Tuning a nanobody against a DUF2019 protein

The starting design is a 114-residue nanobody that lays its CDR1 and CDR2 loops across a helical face of its target, a DUF2019 domain-containing protein from Bacteroidota. All structures and binding effects here are computed, not measured, and may be mistaken.

Target sequence: MTKRLEISRTEIEEKFLQHSVQHGVLYVNGDYKKANKLHKELHNLYNHAKEQREEELFSEMLDNPDEYVKLWAAIFTLKSKPDIAENILKKLSTNSKVKMTASATLHLWKEGKLELLL

Starting nanobody, numbered sequentially: QVQLVESGGGLVQVGGSLRLSCVVSGSVDIILGMGWYRQAPGKRREMVADIGYLGYIDYAGSVKGRFTISRDNAKKTSYLQMNNVKPEDTGVYYCRLLSKGSYWGQGTQVTVSS

Backbone model:
Amino acid sequence: MTKRLEISRTEIEEKFLQHSVQHGVLYVNGDYKKANKLHKELHNLYNHAKEQREEELFSEMLDNPDEYVKLWAAIFTLKSKPDIAENILKKLSTNSKVKMTASATLHLWKEGKLELLL
Amino acid sequence: QVQLVESGGGLVQVGGSLRLSCVVSGSVDIILGMGWYRQAPGKRREMVADIGYLGYIDYAGSVKGRFTISRDNAKKTSYLQMNNVKPEDTGVYYCRLLSKGSYWGQGTQVTVSS
């Protein structure tokens, strides 16, 4: 199978950081139509990273100080490194601006339903 | 403790508009979805519109393009804007909050008259 068009790791990182923050702000403000578009873009970035074997960039983002970035990085790390990602989500679910989403994410993950909704 | 109170129902002419509101009181640990269902006499309760996990919006095919769901998080309120209503939109409209289980409002009657 020939490779599809590649994007650089740096471009994936830049778009991931931008889109995860933008999604968080739009979601909190109730602009779900725009948030859904950014969710689709984040999903595409995740797939590009997987196809290019660069998905570890998301686990590296778990240390980012921005809670929206931490949330999305944890979501994208759950399958590959569940213990680490679950711990981040637990912390976010107790004291953060994303606590409701982090709680929902953990619930859906533990029920085996998260991937159906991503 | 969690209560959902609908308002805005009533009589509306075919082709008219109504706006339904649902105010949530109390708190929940998680929100997996929040939306609107309806039930016509003798029929099952059906989804009309929902805002789900991460804000995904879903509409029943029969209302797509005519109804718009929205949410004001500061007011803990969900809205259903019903435009170009049809006789088949007649029914009791229920607000639903999905957490670990479902919380339902008491329902508000919408009657579309020709």

In CDR1, Ile30, Ile31 and Leu32 cover a target stretch from Met100 to Leu108. In CDR2, Tyr53 and Leu54 settle among leucines, histidines and a tryptophan, while the backbone just beyond them hydrogen-bonds to target Asn36. Nanobody Ile51, Ile57, Arg71 and Asn73 gather around target Tyr32. Every mutation below is in the nanobody, and each step is compared with the baseline, the best design so far.

The first step, p.Ile30Lys/p.Ile31Thr, makes the modelled interaction much weaker. Ile30 lies against target Ser103, Ala104 and His107, and Ile31 against Met100; the variant has no reliable placement. Polar replacements probably suit this partly greasy surface poorly, though either could be responsible.

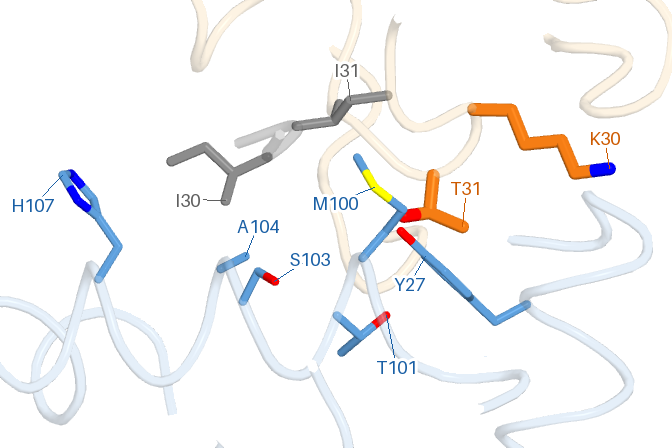
p.Ile30Lys/p.Ile31Thr laid onto the earlier pose near target Met100, Ala104 and His107, with old side chains gray, new ones orange and target residues blue. The close-ups each come from a single predicted structure, whose polar contacts are dashed; the text follows the consensus of the predictions, so the two can differ.

Next, p.Asp29Glu/p.Gly55Asn is expected to hurt badly, leaving the binding geometry uncertain. Asp29 only grazes the target, whereas the Gly55 backbone bonds to target Asn36. Glycine can adopt shapes that other residues resist, so its loss is a plausible cause.

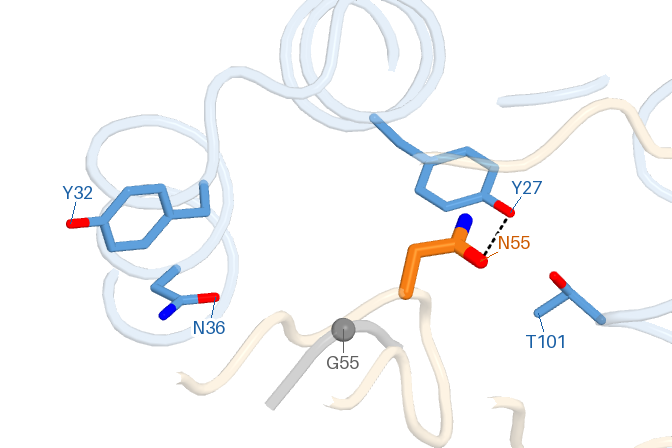
p.Gly55Asn with target Tyr27, Tyr32 and Asn36.

With p.Ile30Gln/p.Tyr56Leu, the modelled interaction weakens sharply. Gln30 hydrogen-bonds to target Ser103 and still meets His107, but leaves Ala104. Leu56 reaches target His39 and Leu117 but lacks the old backbone bond to Asn36. The new contacts apparently fail to repay the lost ones.

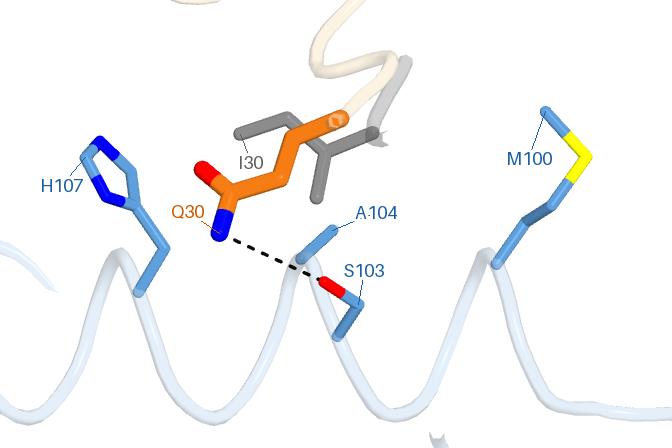
p.Ile30Gln with target Ser103, Ala104 and His107.

The pair p.Ile30Arg/p.Ile51Pro is predicted to hurt greatly, and yields no dependable complex. Arginine brings a charge to the patch around target Ala104, while proline may distort the backbone where Ile51 leans on target Tyr32. Their effects cannot be separated.

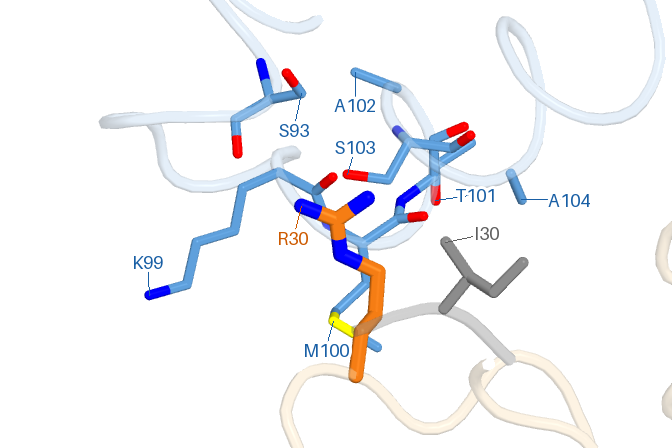
p.Ile30Arg laid onto the earlier pose near target Met100, Ser103 and Ala104.

On its own, p.Tyr53Leu leaves the modelled interaction far weaker, with no convincing fit. Tyr53 touches target Ala104, Thr105, Leu108, Leu114 and Leu117, and hydrogen-bonds to Thr105. Leucine is hydrophobic too, but presumably lacks the reach and polar tip this pocket needs.

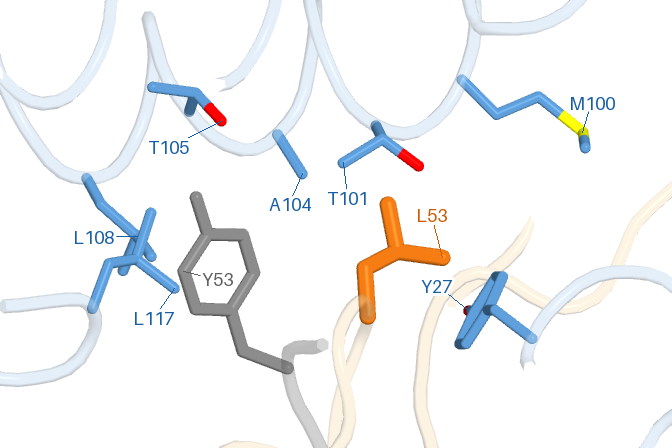
p.Tyr53Leu with target Ala104, Thr105, Leu108 and Leu117.

A large loss is also expected from p.Asp29Tyr/p.Tyr53Gln, whose position on the target is unresolved. Glutamine can hydrogen-bond, but offers the target's leucines no broad ring. That seems likelier to matter than the change at peripheral Asp29.

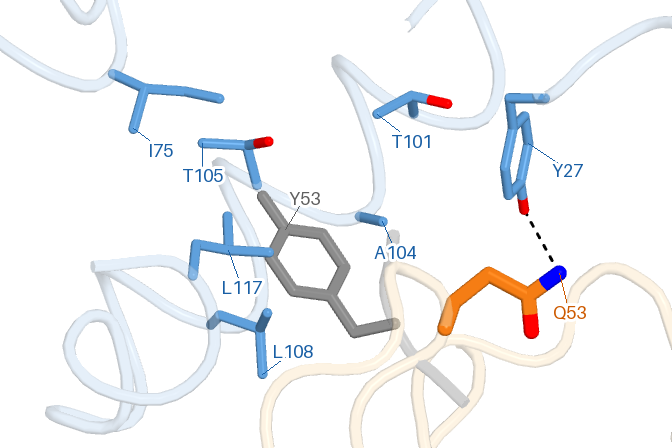
p.Tyr53Gln with target Thr105, Leu108 and Leu117.

The mutation p.Ile30Leu makes the modelled interaction stronger and joins the baseline. Leu30 keeps target Ala104 and His107 and gives up Ser103, so the contacts alone do not explain the gain. Branching farther from the backbone may let it sit more comfortably.

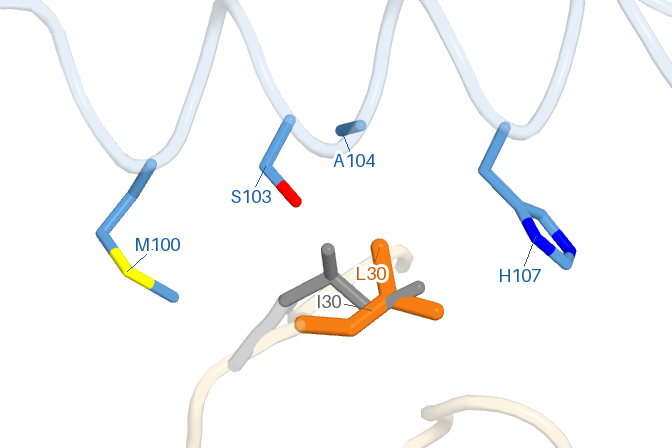
p.Ile30Leu with target Ser103, Ala104 and His107.

Then p.Tyr53Lys is expected to hurt severely, and no trustworthy arrangement emerges. Tyrosine's ring and its bond to target Thr105 give way to a flexible, charged chain, which would probably be costly to bury among leucines.

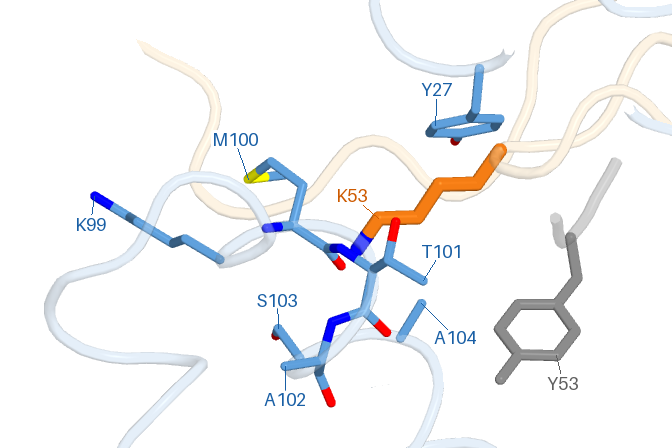
p.Tyr53Lys laid onto the earlier pose near target Met100, Thr101 and Ala104.

Together, p.Val28Ile/p.Leu30Phe are expected to help, and both are carried forward. Ile28 rests on target Met100, which valine only brushed. Phe30 covers target Ser103 as well as Ala104 and His107, although nanobody Leu32 loses touch with His107. Larger hydrophobic side chains may fill this surface better, but neither can take sole credit.

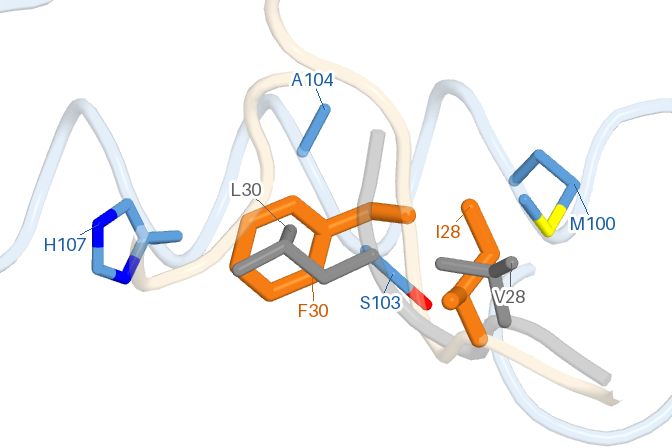
p.Val28Ile/p.Leu30Phe with target Met100, Ser103, Ala104 and His107.

After p.Ile51Phe, the modelled interaction gets much weaker. Phe51 still meets target Tyr32, and nanobody Ile57 picks up target Lys33, but the Gly55 backbone bond to target Asn36 disappears. The bulkier ring may push the loop out of position.

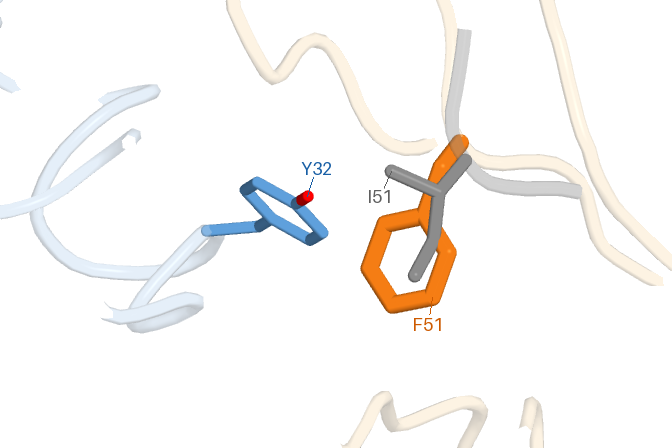
p.Ile51Phe with target Tyr32.

The step p.Leu54Tyr is predicted to hurt heavily, with no credible docking. Leu54 nestles among target His23, His39 and Trp72, and its backbone now bonds to His23. Tyrosine may be too large for that space.

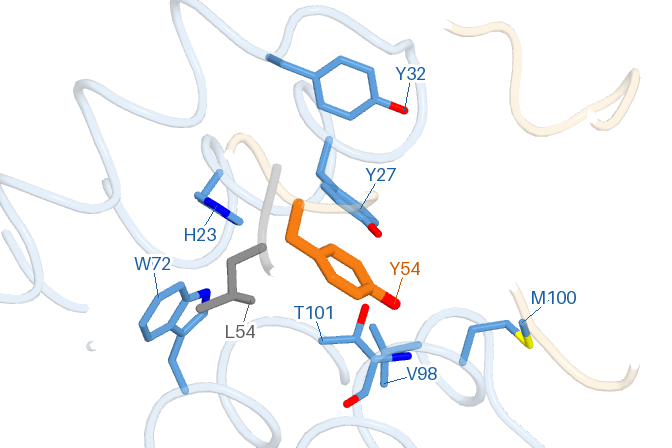
p.Leu54Tyr laid onto the earlier pose near target His23, Tyr27 and Trp72.

For p.Leu32Ile/p.Gly55Phe, the modelled interaction is far weaker. Ile32 retains target Leu108 but loses Ala104. Phe55 swaps the backbone bond to target Asn36 for contacts with Tyr27, Gly30, Tyr32 and Ala35. Other contacts shift across both loops, and nanobody Ile31 and Tyr53 lose target Met100 and Ala104, respectively. The added ring may come at the expense of the overall fit.

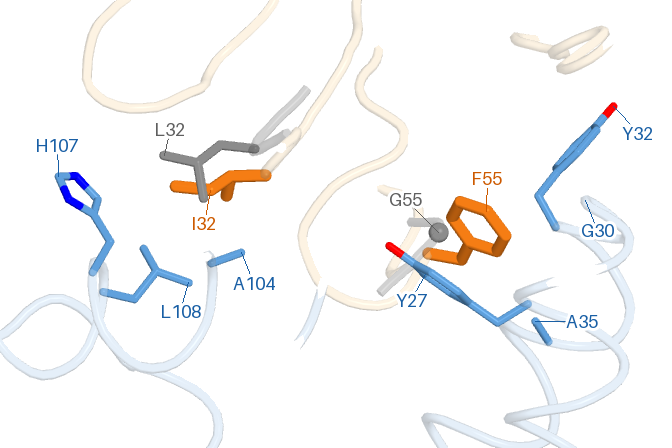
p.Leu32Ile/p.Gly55Phe with target Tyr27, Tyr32, Ala35 and Leu108.

The double mutation p.Tyr53Val/p.Leu54Val is expected to hurt considerably and gives no clear binding mode. Short valines probably cannot reach the target's leucine cluster or its His23, His39 and Trp72 pocket as the originals do.

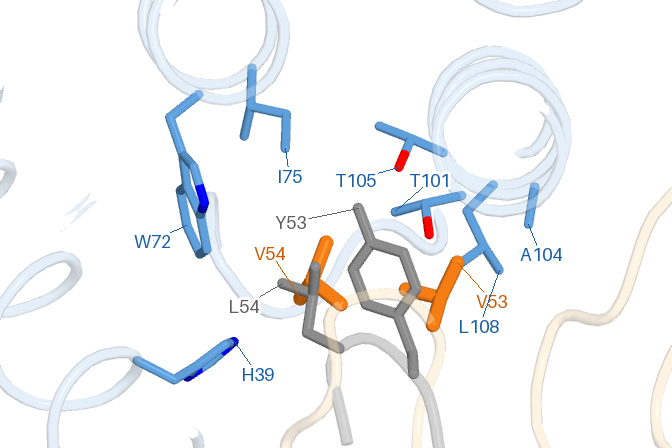
p.Tyr53Val/p.Leu54Val with target His39, Trp72, Thr105 and Leu108.

With p.Tyr56Lys/p.Ile57Leu, the modelled interaction gets stronger, and the pair enters the baseline. By now Tyr56 only skims target Asn36, as does its replacement. Leu57 keeps the isoleucine's contact with target Tyr32 and backbone bond to Asn36, and adds Lys33. That extra packing may account for the gain, though Lys56 could contribute.

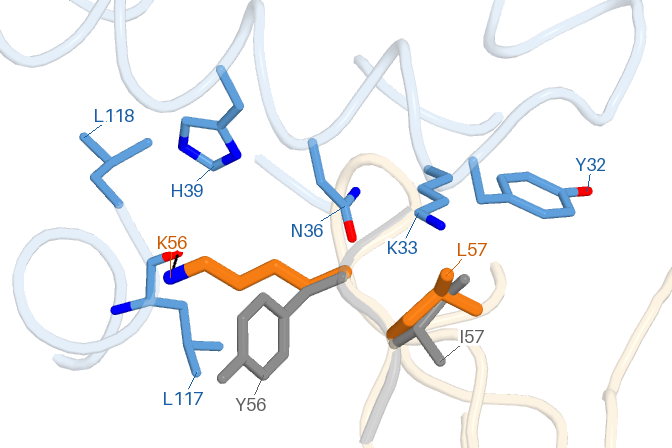
p.Tyr56Lys/p.Ile57Leu with target Tyr32, Lys33 and Asn36.

The combination p.Phe30Met/p.Ile51Thr weakens the modelled interaction greatly. Both new residues keep their predecessors' partners, and nanobody Leu32 regains target His107, yet Gly55 and Leu57 lose their backbone bonds to target Asn36. Position 51 may need isoleucine's shape to support the loop, although the methionine could share the blame.

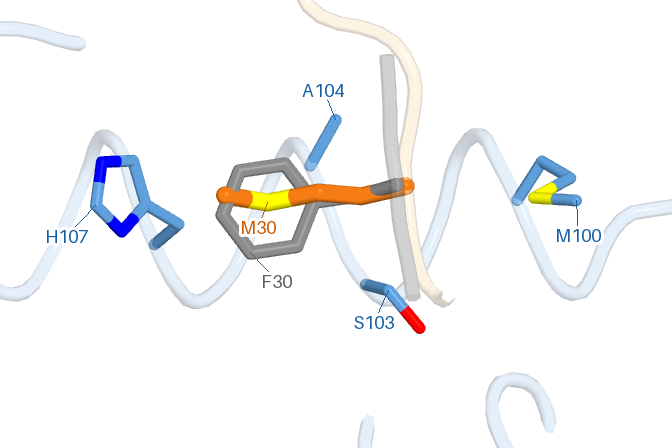
p.Phe30Met with target Ser103, Ala104 and His107.

Restoring two starting residues, p.Phe30Ile/p.Leu57Ile is expected to hurt. Ile30 touches the same target residues as phenylalanine and nanobody Leu32 recovers His107, but Ile57 lets go of target Lys33. That lost contact, or thinner coverage at position 30, may be the reason.

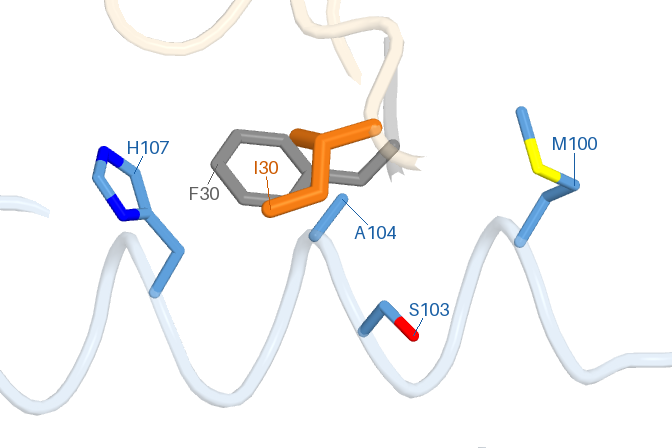
p.Phe30Ile with target Ser103, Ala104 and His107.

Under p.Gly55Asp, the modelled interaction becomes much weaker. Asp55 lies against target Tyr27, Tyr32 and Ala35, but positions 55 and 57 both lose their backbone bonds to Asn36, and Leu54 stops packing against target His23. As with asparagine and phenylalanine, a side chain here seems to upset the loop.

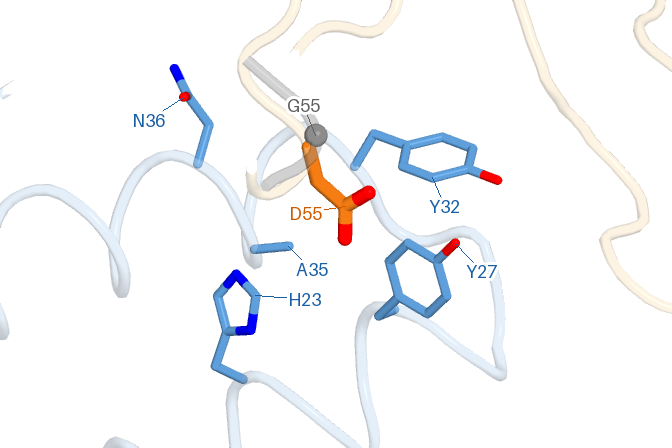
p.Gly55Asp with target His23, Tyr27, Tyr32, Ala35 and Asn36.

The best design overall carries p.Val28Ile/p.Ile30Phe/p.Tyr56Lys/p.Ile57Leu. Its modelled interaction is much stronger than the starting design's, and its interface is confidently predicted.

Final nanobody: QVQLVESGGGLVQVGGSLRLSCVVSGSIDFILGMGWYRQAPGKRREMVADIGYLGKLDYAGSVKGRFTISRDNAKKTSYLQMNNVKPEDTGVYYCRLLSKGSYWGQGTQVTVSS

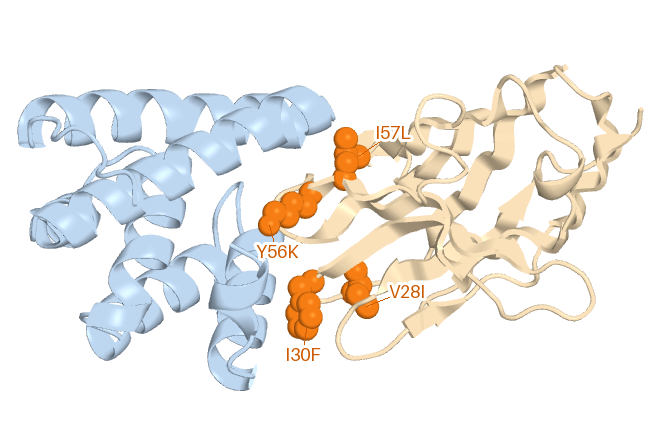
The final complex, with the target pale blue, the nanobody pale orange and side chains that differ from the start as orange spheres.

Against this target, the predictions favor keeping the center of CDR2 intact. Tyr53 supplies a ring for the target's leucines and a hydrogen bond to Thr105, Leu54 fits among target His23, His39 and Trp72, and Gly55 presents its backbone to target Asn36. Every variant that replaces one of these three is predicted to bind far more weakly, as is every variant replacing Ile51. That isoleucine and framework Arg71 both meet target Tyr32, with the arginine hydrogen-bonding to it and to Tyr27.

Around this core, the predictions favor hydrophobic coverage: leucine or phenylalanine at 30 over target Ala104 and His107, Ile31 on Met100, Leu32 on Leu108, and Leu57 along Tyr32 and Lys33. Ile28 and Lys56 appear acceptable, though neither is tested alone. The predictions argue against any side chain at 55 and against changes that cost the backbone bonds to target Asn36, even when new contacts appear. Polar or charged residues at 30 also look unpromising, although they are only tried alongside other mutations.